Substitutions in a nanobody directed at an archaeal MJ1316 domain protein

The target was the MJ1316 RNA cyclic group end recognition domain-containing protein from unclassified Euryarchaeota.

Target sequence: MRGTMRRTAREVLNGLRWGGEDRLPLATLWYRDRARPEGVRVIRGSEITGLERRYFTTVSGRLPYYKIERIECAGEVVFDR

Starting nanobody (VHH) binder, numbered sequentially along the chain: QVQLQESGGGLVQPGGSLRLSCAASGLTFRIIESGWFRQAPGKEREFVAMIYWNNGDIDYADSVKGRFTISRDNGKNTVYLQMDSLKPEDTAVYYCAAQAIDKSSGVPHVSRPSWGQGTQVTVSS

All structures and binding outcomes described here were predicted by computation, and none was measured in an assay.

1. The first mutant combined Y52I, N54D and N55D in the binder's CDR2, and was predicted to be strongly deleterious. Binder Y52 had rested against target L51 and E52, with hydrogen bonds to target R10 and the L51 backbone. Binder N55 had hydrogen-bonded to target E52, which N54 only grazed. The mutant could not be placed reliably on the target. Losing the ring and setting acidic groups beside a glutamate were both plausible causes.

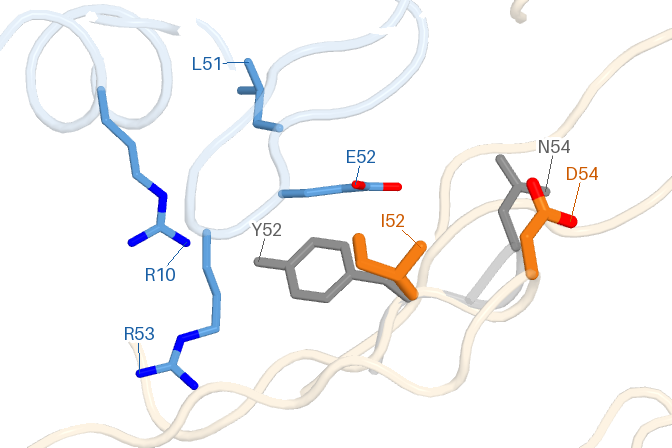
Y52I and N54D overlaid on the earlier design's pose near target R10, L51, E52 and R53, with old side chains gray, new ones orange and target residues blue. Here and below, any dashes link polar atoms that lie close in one sampled model; the text counts only contacts that most of the models share.

2. With N55S and D59G in CDR2 and P113L in CDR3, predicted affinity fell sharply. Binder N55 had hydrogen-bonded to target E52, D59 had formed a salt bridge with target R10 and leaned on R53, and P113 had sat against target R17, W18 and D22. No dependable complex emerged. Glycine cannot replace a charged side chain, and leucine is bulkier than proline, but their separate costs were unknown.

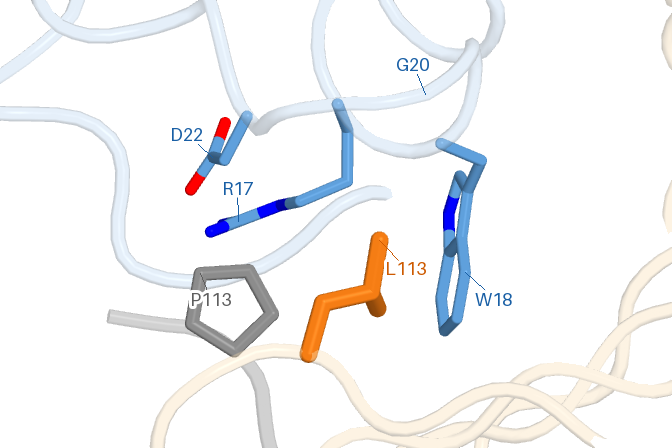
P113L beside target R17, W18, G20 and D22.

3. Combining Y52V in CDR2 with A97S and P108W in CDR3 was expected to hurt badly. Valine removed the ring that had lain on target L51 and E52, while serine added a polar group where binder A97 had met target W18. Binder P108 had had no consistent partner. The binding mode became uncertain, perhaps through poorer nonpolar packing at either site.

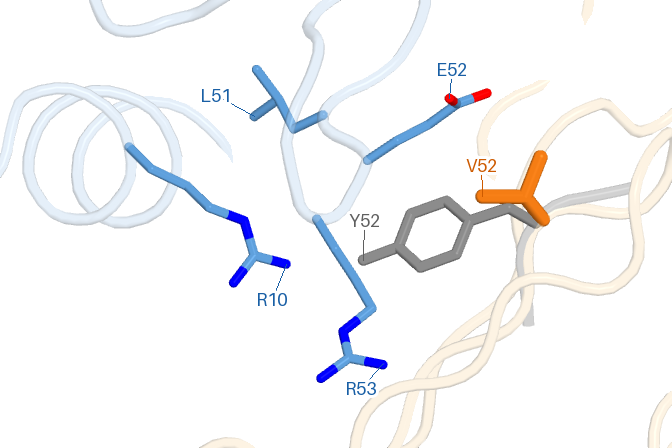
Y52V superimposed on the earlier pose, with target R10, L51, E52 and R53.

4. After I32S, M50H and A98N, one in each CDR, the modelled interface deteriorated severely. Binder M50 had packed against target W18. The others had been marginal, with binder I32 brushing target T49 and G50, and binder A98 brushing W18. Each substitution made a nonpolar side chain polar, which may have disturbed the tryptophan's surroundings or the nanobody's own packing. There was no trustworthy pose to distinguish these possibilities.

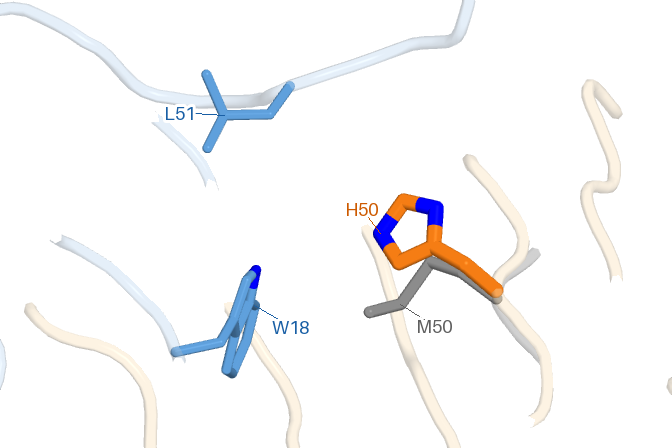
M50H placed on the earlier pose, next to target W18 and L51.

5. The mutant carrying M50T and D59N in CDR2 and I101L in CDR3 had a much weaker modelled interaction. Threonine shortened the side chain that had reached target W18, asparagine removed the charge paired with target R10, and leucine shifted the branching of a residue that had touched target T49. The new contacts could not be established, so any of these modest chemical changes could have contributed.

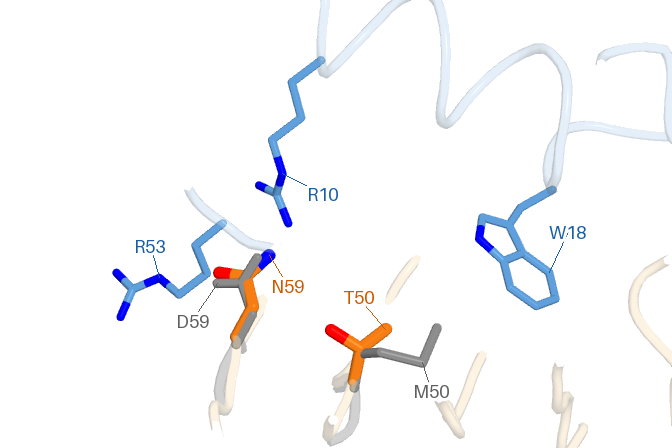
D59N and M50T overlaid on the earlier pose, with target R10, W18 and R53.

6. The single CDR2 substitution I58V was predicted to be beneficial. Valine is one carbon smaller than isoleucine, and both made only glancing contact with target R53. Nearby, the hydrogen bond to target E52 passed from binder N55 to N54. This suggested a small adjustment of the loop, although the direct contacts did not explain the gain. I58V was carried forward in the best design so far.

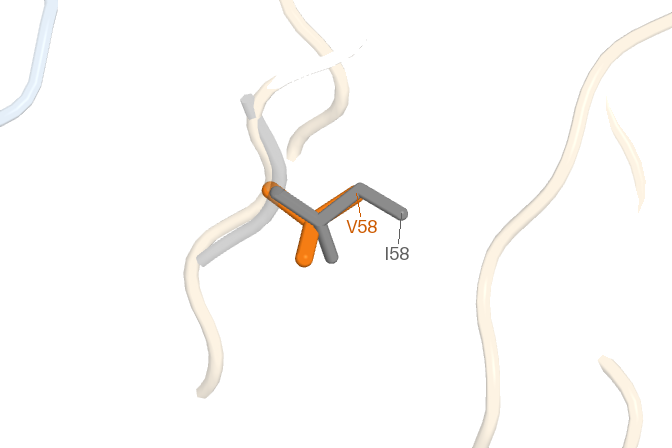
I58V in the binder, with no target residue near enough to be drawn.

7. Adding Y52K, N54S and I101K caused a large fall in predicted affinity. Binder Y52 had engaged target R10, L51 and E52, N54 had hydrogen-bonded to target E52, and I101 had rested on target T49. The mutant had no convincing placement. Lysine is costly to bury without a charge partner, which could have mattered at either packing position.

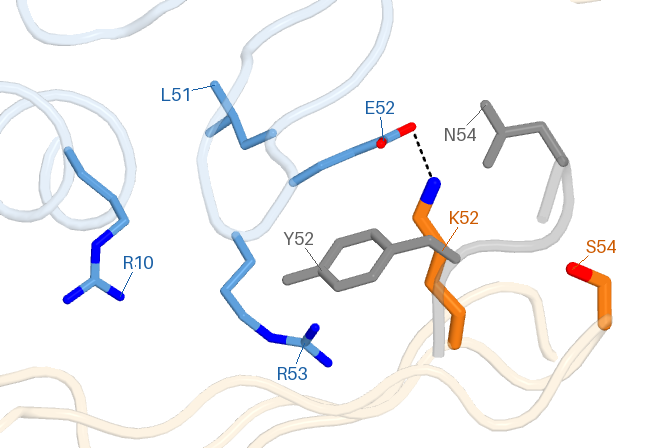
Y52K and N54S near target R10, L51, E52 and R53.

8. On its own, Y52K was predicted to be highly deleterious. Replacing the tyrosine that had lain across target L51 and E52 was enough to leave the complex unresolved. A lysine might seem a good partner for that glutamate, but target R10 and R53 were also close. A flexible, positive side chain was probably a poor replacement for a flat ring among these arginines.

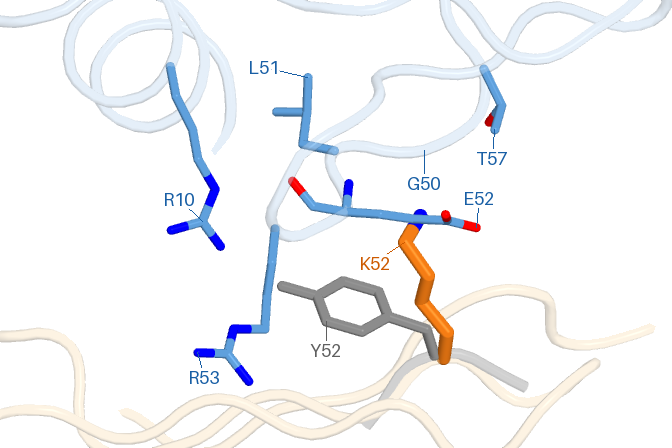
Y52K superimposed on the earlier pose, among target R10, G50, L51, E52, R53 and T57.

9. With N55H and D57Q in CDR2 and P113W in CDR3, the modelled interaction became far weaker. Binder N55 had only skimmed target E52 and R62, as D57 had target R53. Binder P113 had fitted against target R17, W18 and D22, where a large tryptophan may have lacked room. That remained a guess, since the substitutions came together and gave no reliable pose.

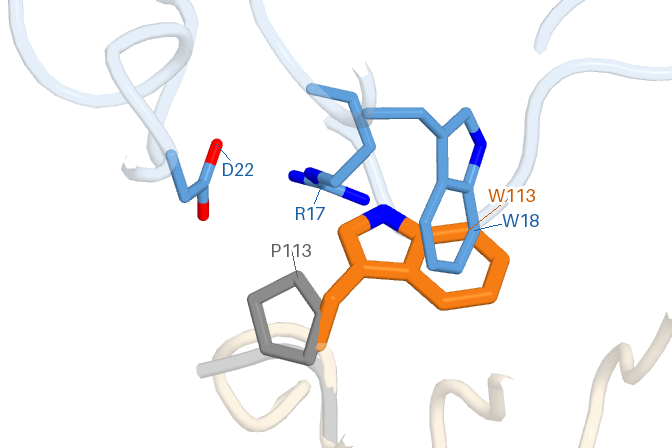
P113W placed on the earlier pose, beside target R17, W18 and D22.

10. N54Y in CDR2 was predicted to be neutral. The asparagine's hydrogen bond to target E52 gave way to tyrosine packing against target R62, a common pairing of an aromatic ring with arginine. Meanwhile, binder Y52 lost its packing and hydrogen bond with target L51. The gains and losses appeared to cancel, and the substitution was not kept.

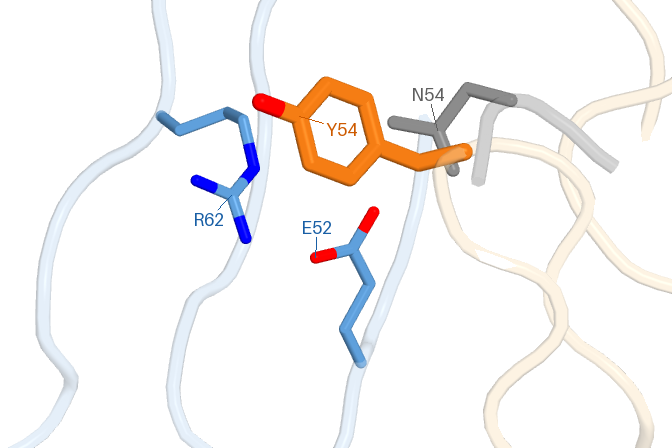
N54Y with target E52 and R62.

11. A100G in CDR3 was expected to hurt considerably. Neither alanine nor glycine made lasting contact with the target, and the only contact change was new packing between binder Q99 and target R17. The contacts therefore did not account for the result. The best design so far still carried only I58V.

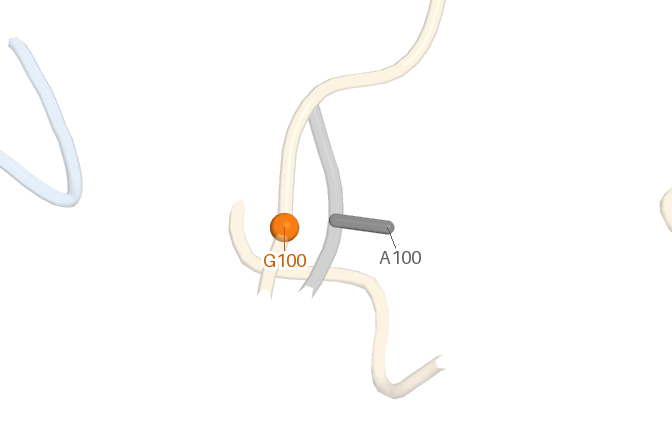
A100G in the binder, with no target residue within drawing distance.

12. When N54R in CDR2 was combined with S111A and R112S in CDR3, predicted affinity rose. Binder R54 replaced the hydrogen bond to target E52 with a salt bridge, and lay against target R62 despite their like charges. Binder S112 touched and hydrogen-bonded to target D22, whereas the longer arginine had found no steady partner. Binder Q99 gained packing against target R17, and position 111 stayed out of regular contact. Better pairing with the target's acidic residues was a plausible explanation, though no substitution was isolated. All three were carried forward.

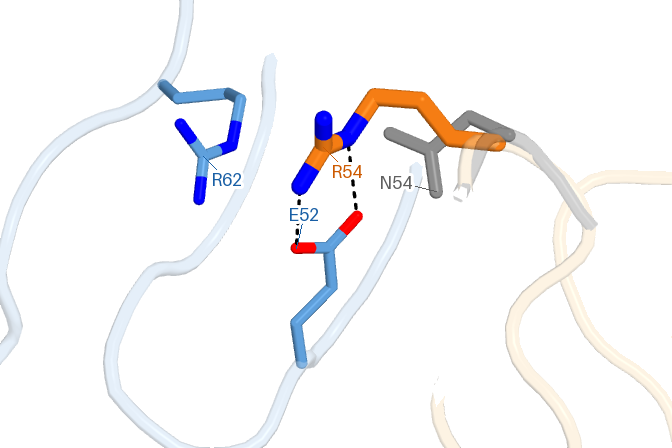
N54R with target E52 and R62.

13. The combination of Y52E, D57Q and P113W made the modelled interface deteriorate greatly. Binder D57 had by now formed a salt bridge with target R53, which neutral glutamine could not preserve. The mutant also gave up the ring on target L51 and E52 and the compact proline against target R17, W18 and D22. No credible bound arrangement was found, and the blame could not be divided.

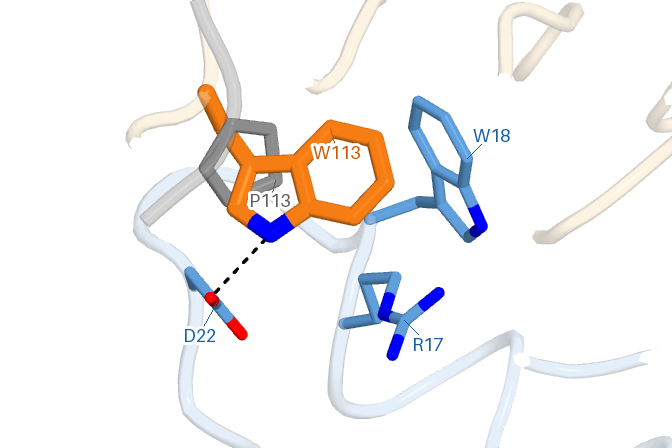
P113W near target R17, W18 and D22.

14. Predicted affinity fell steeply with Y52K, S112K and P113A. Y52K again removed the ring from target L51 and E52, a change already damaging by itself in mutant 8. Binder S112 had hydrogen-bonded to target D22, and P113 had nestled against target R17, W18 and D22. Without a dependable pose, it was unclear whether the CDR3 substitutions added to the harm.

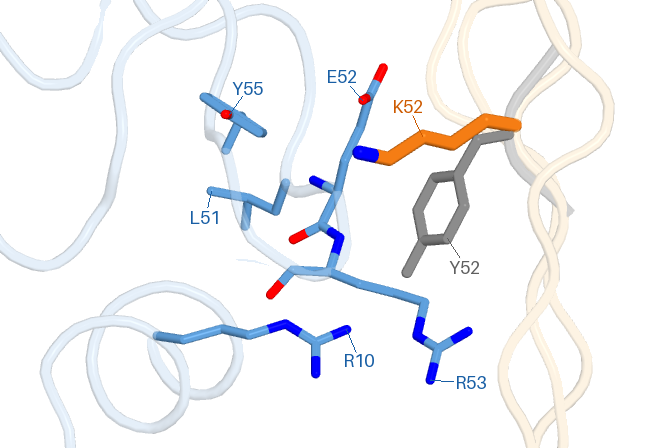
Y52K overlaid on the earlier pose, with target R10, L51, E52, R53 and Y55.

15. Together, Y52F, D59A and A98F were predicted to be deleterious. Binder F52 still lay on target E52, but lost the tyrosine's links to target R10 and L51. Binder A59 stayed against target R53 without the salt bridge to R10, and F98, though much larger than alanine, still only brushed target W18. Leaving R10 without these polar partners was a possible cause, as was crowding within the binder around F98.

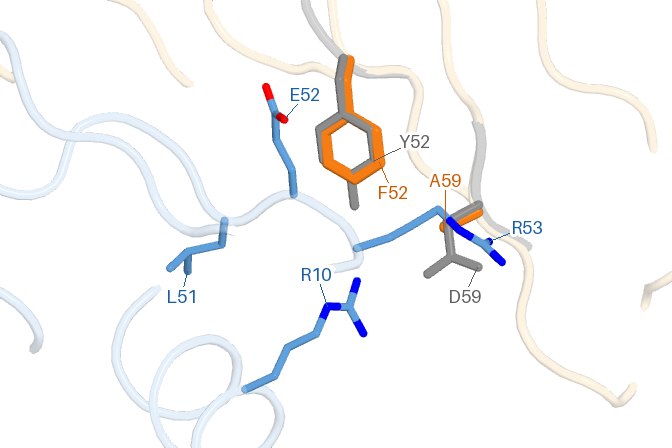
Y52F and D59A beside target R10, L51, E52 and R53.

16. With Y52F, A100G and V110P, the modelled interface improved. Binder F52 retained only the packing on target E52. P110 gave up the valine's contacts with target I48 and T49, and G100 had no regular partner. Elsewhere, binder P108 settled against target T49, and Q99 hydrogen-bonded to that residue's backbone instead of to target R17. Binder E33 lost contact with target W18, and S112 lost its hydrogen bond to target D22. Flexible glycine and rigid proline may together have reseated CDR3 around T49. Since A100G alone had hurt in mutant 11, its effect may have depended on the surrounding sequence. All three substitutions joined the best design so far.

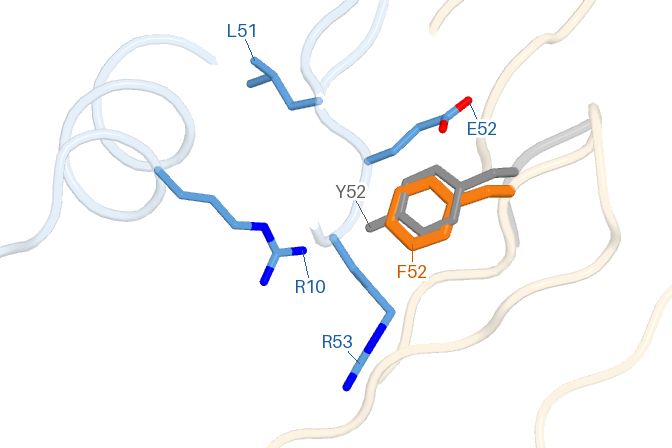
Y52F beside target R10, L51, E52 and R53.

17. G106F in CDR3 weakened the modelled interaction. Like the glycine, the phenylalanine scarcely reached target T49 and V59. Binder E33 regained target W18, S112 recovered its hydrogen bond to target D22, and framework R45 gained one to the backbone of target G20. However, binder Q99 lost its packing on target R17 and its hydrogen bond to the T49 backbone. The added bulk may have shifted the loop unfavorably, and glycine was retained.

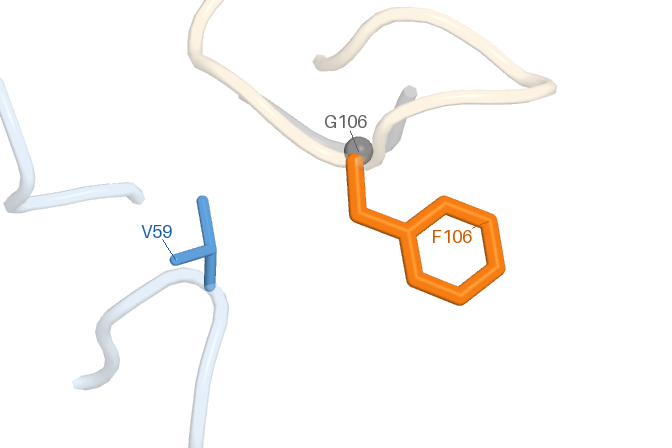
G106F near target V59.

18. The CDR3 substitutions I101P, P108H and S112W were expected to hurt severely. Binder I101 had rested on target T49 and P108 on target E47 and T49, while S112 had lightly touched target D22. The mutant's position on the target was uncertain. Adding one proline and removing another could have reshaped the loop over T49, though the bulky tryptophan might also have interfered.

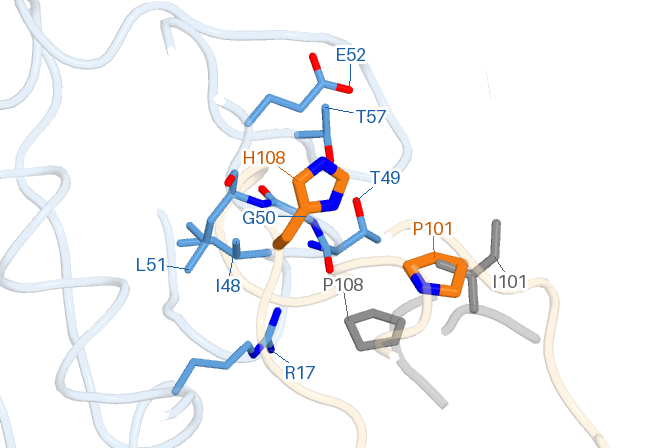
P108H and I101P superimposed on the earlier pose, with target residues including R17, I48, T49 and G50.

19. The reversion F52Y was predicted to be neutral. Tyrosine kept the ring against target E52, restored the hydrogen bond to target R10 and added contact with target R53. The hydroxyl thus seemed to offer little net benefit, perhaps because its new bond only repaid the cost of leaving water. Phenylalanine stayed in place.

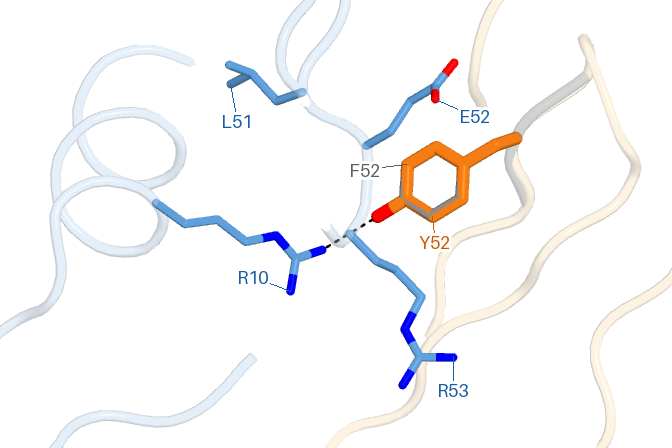
F52Y beside target R10, L51, E52 and R53.

The best design overall was mutant 16, which carried Y52F, N54R, I58V, A100G, V110P, S111A and R112S. Its modelled interaction was far stronger than that of the starting nanobody, and its interface was predicted with confidence.

Final sequence: QVQLQESGGGLVQPGGSLRLSCAASGLTFRIIESGWFRQAPGKEREFVAMIFWRNGDVDYADSVKGRFTISRDNGKNTVYLQMDSLKPEDTAVYYCAAQGIDKSSGVPHPASPSWGQGTQVTVSS

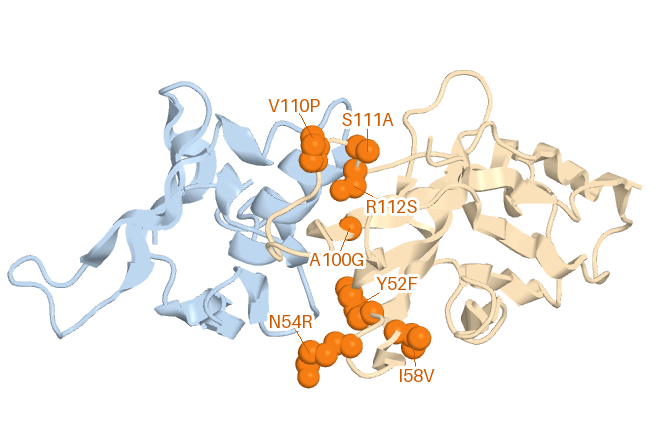
The whole final complex, with the target pale blue, the binder pale orange and the side chains that differ from the start as orange spheres.

The predictions favored a binder that surrounded target W18 with largely nonpolar surfaces. Binder F37, M50, A97, Q99, P113 and W115 formed this enclosure, while R45 hydrogen-bonded to the tryptophan's backbone. Polar replacements at binder positions 50 and 97, and every replacement of P113, fared poorly, although always alongside other substitutions.

At the charged patch of target R10, E52 and R53, the predictions favored an aromatic ring with complementary charges around it. Binder position 52 accepted either phenylalanine or tyrosine, whereas every mutant with a nonaromatic residue there did badly, with lysine the only one tested alone. Binder R54 paired with target E52, D57 with target R53, and D59 with target R10 and R53. Valine was preferred to isoleucine at binder position 58, whose backbone hydrogen-bonded to target R53 in the final model. Removing either aspartate appeared only in losing combinations.

Along the target strand from T49 to L51, the favored design used nonpolar packing and bonds to the backbone. Binder I32, I101 and P108 gathered around target T49, V107 met nearby target V59, and Q99 and E33 hydrogen-bonded to the backbones of target T49 and L51, respectively. For CDR3, the predictions favored keeping the substitutions in the combinations in which they had helped, and avoiding both phenylalanine at position 106 and A100G on its own.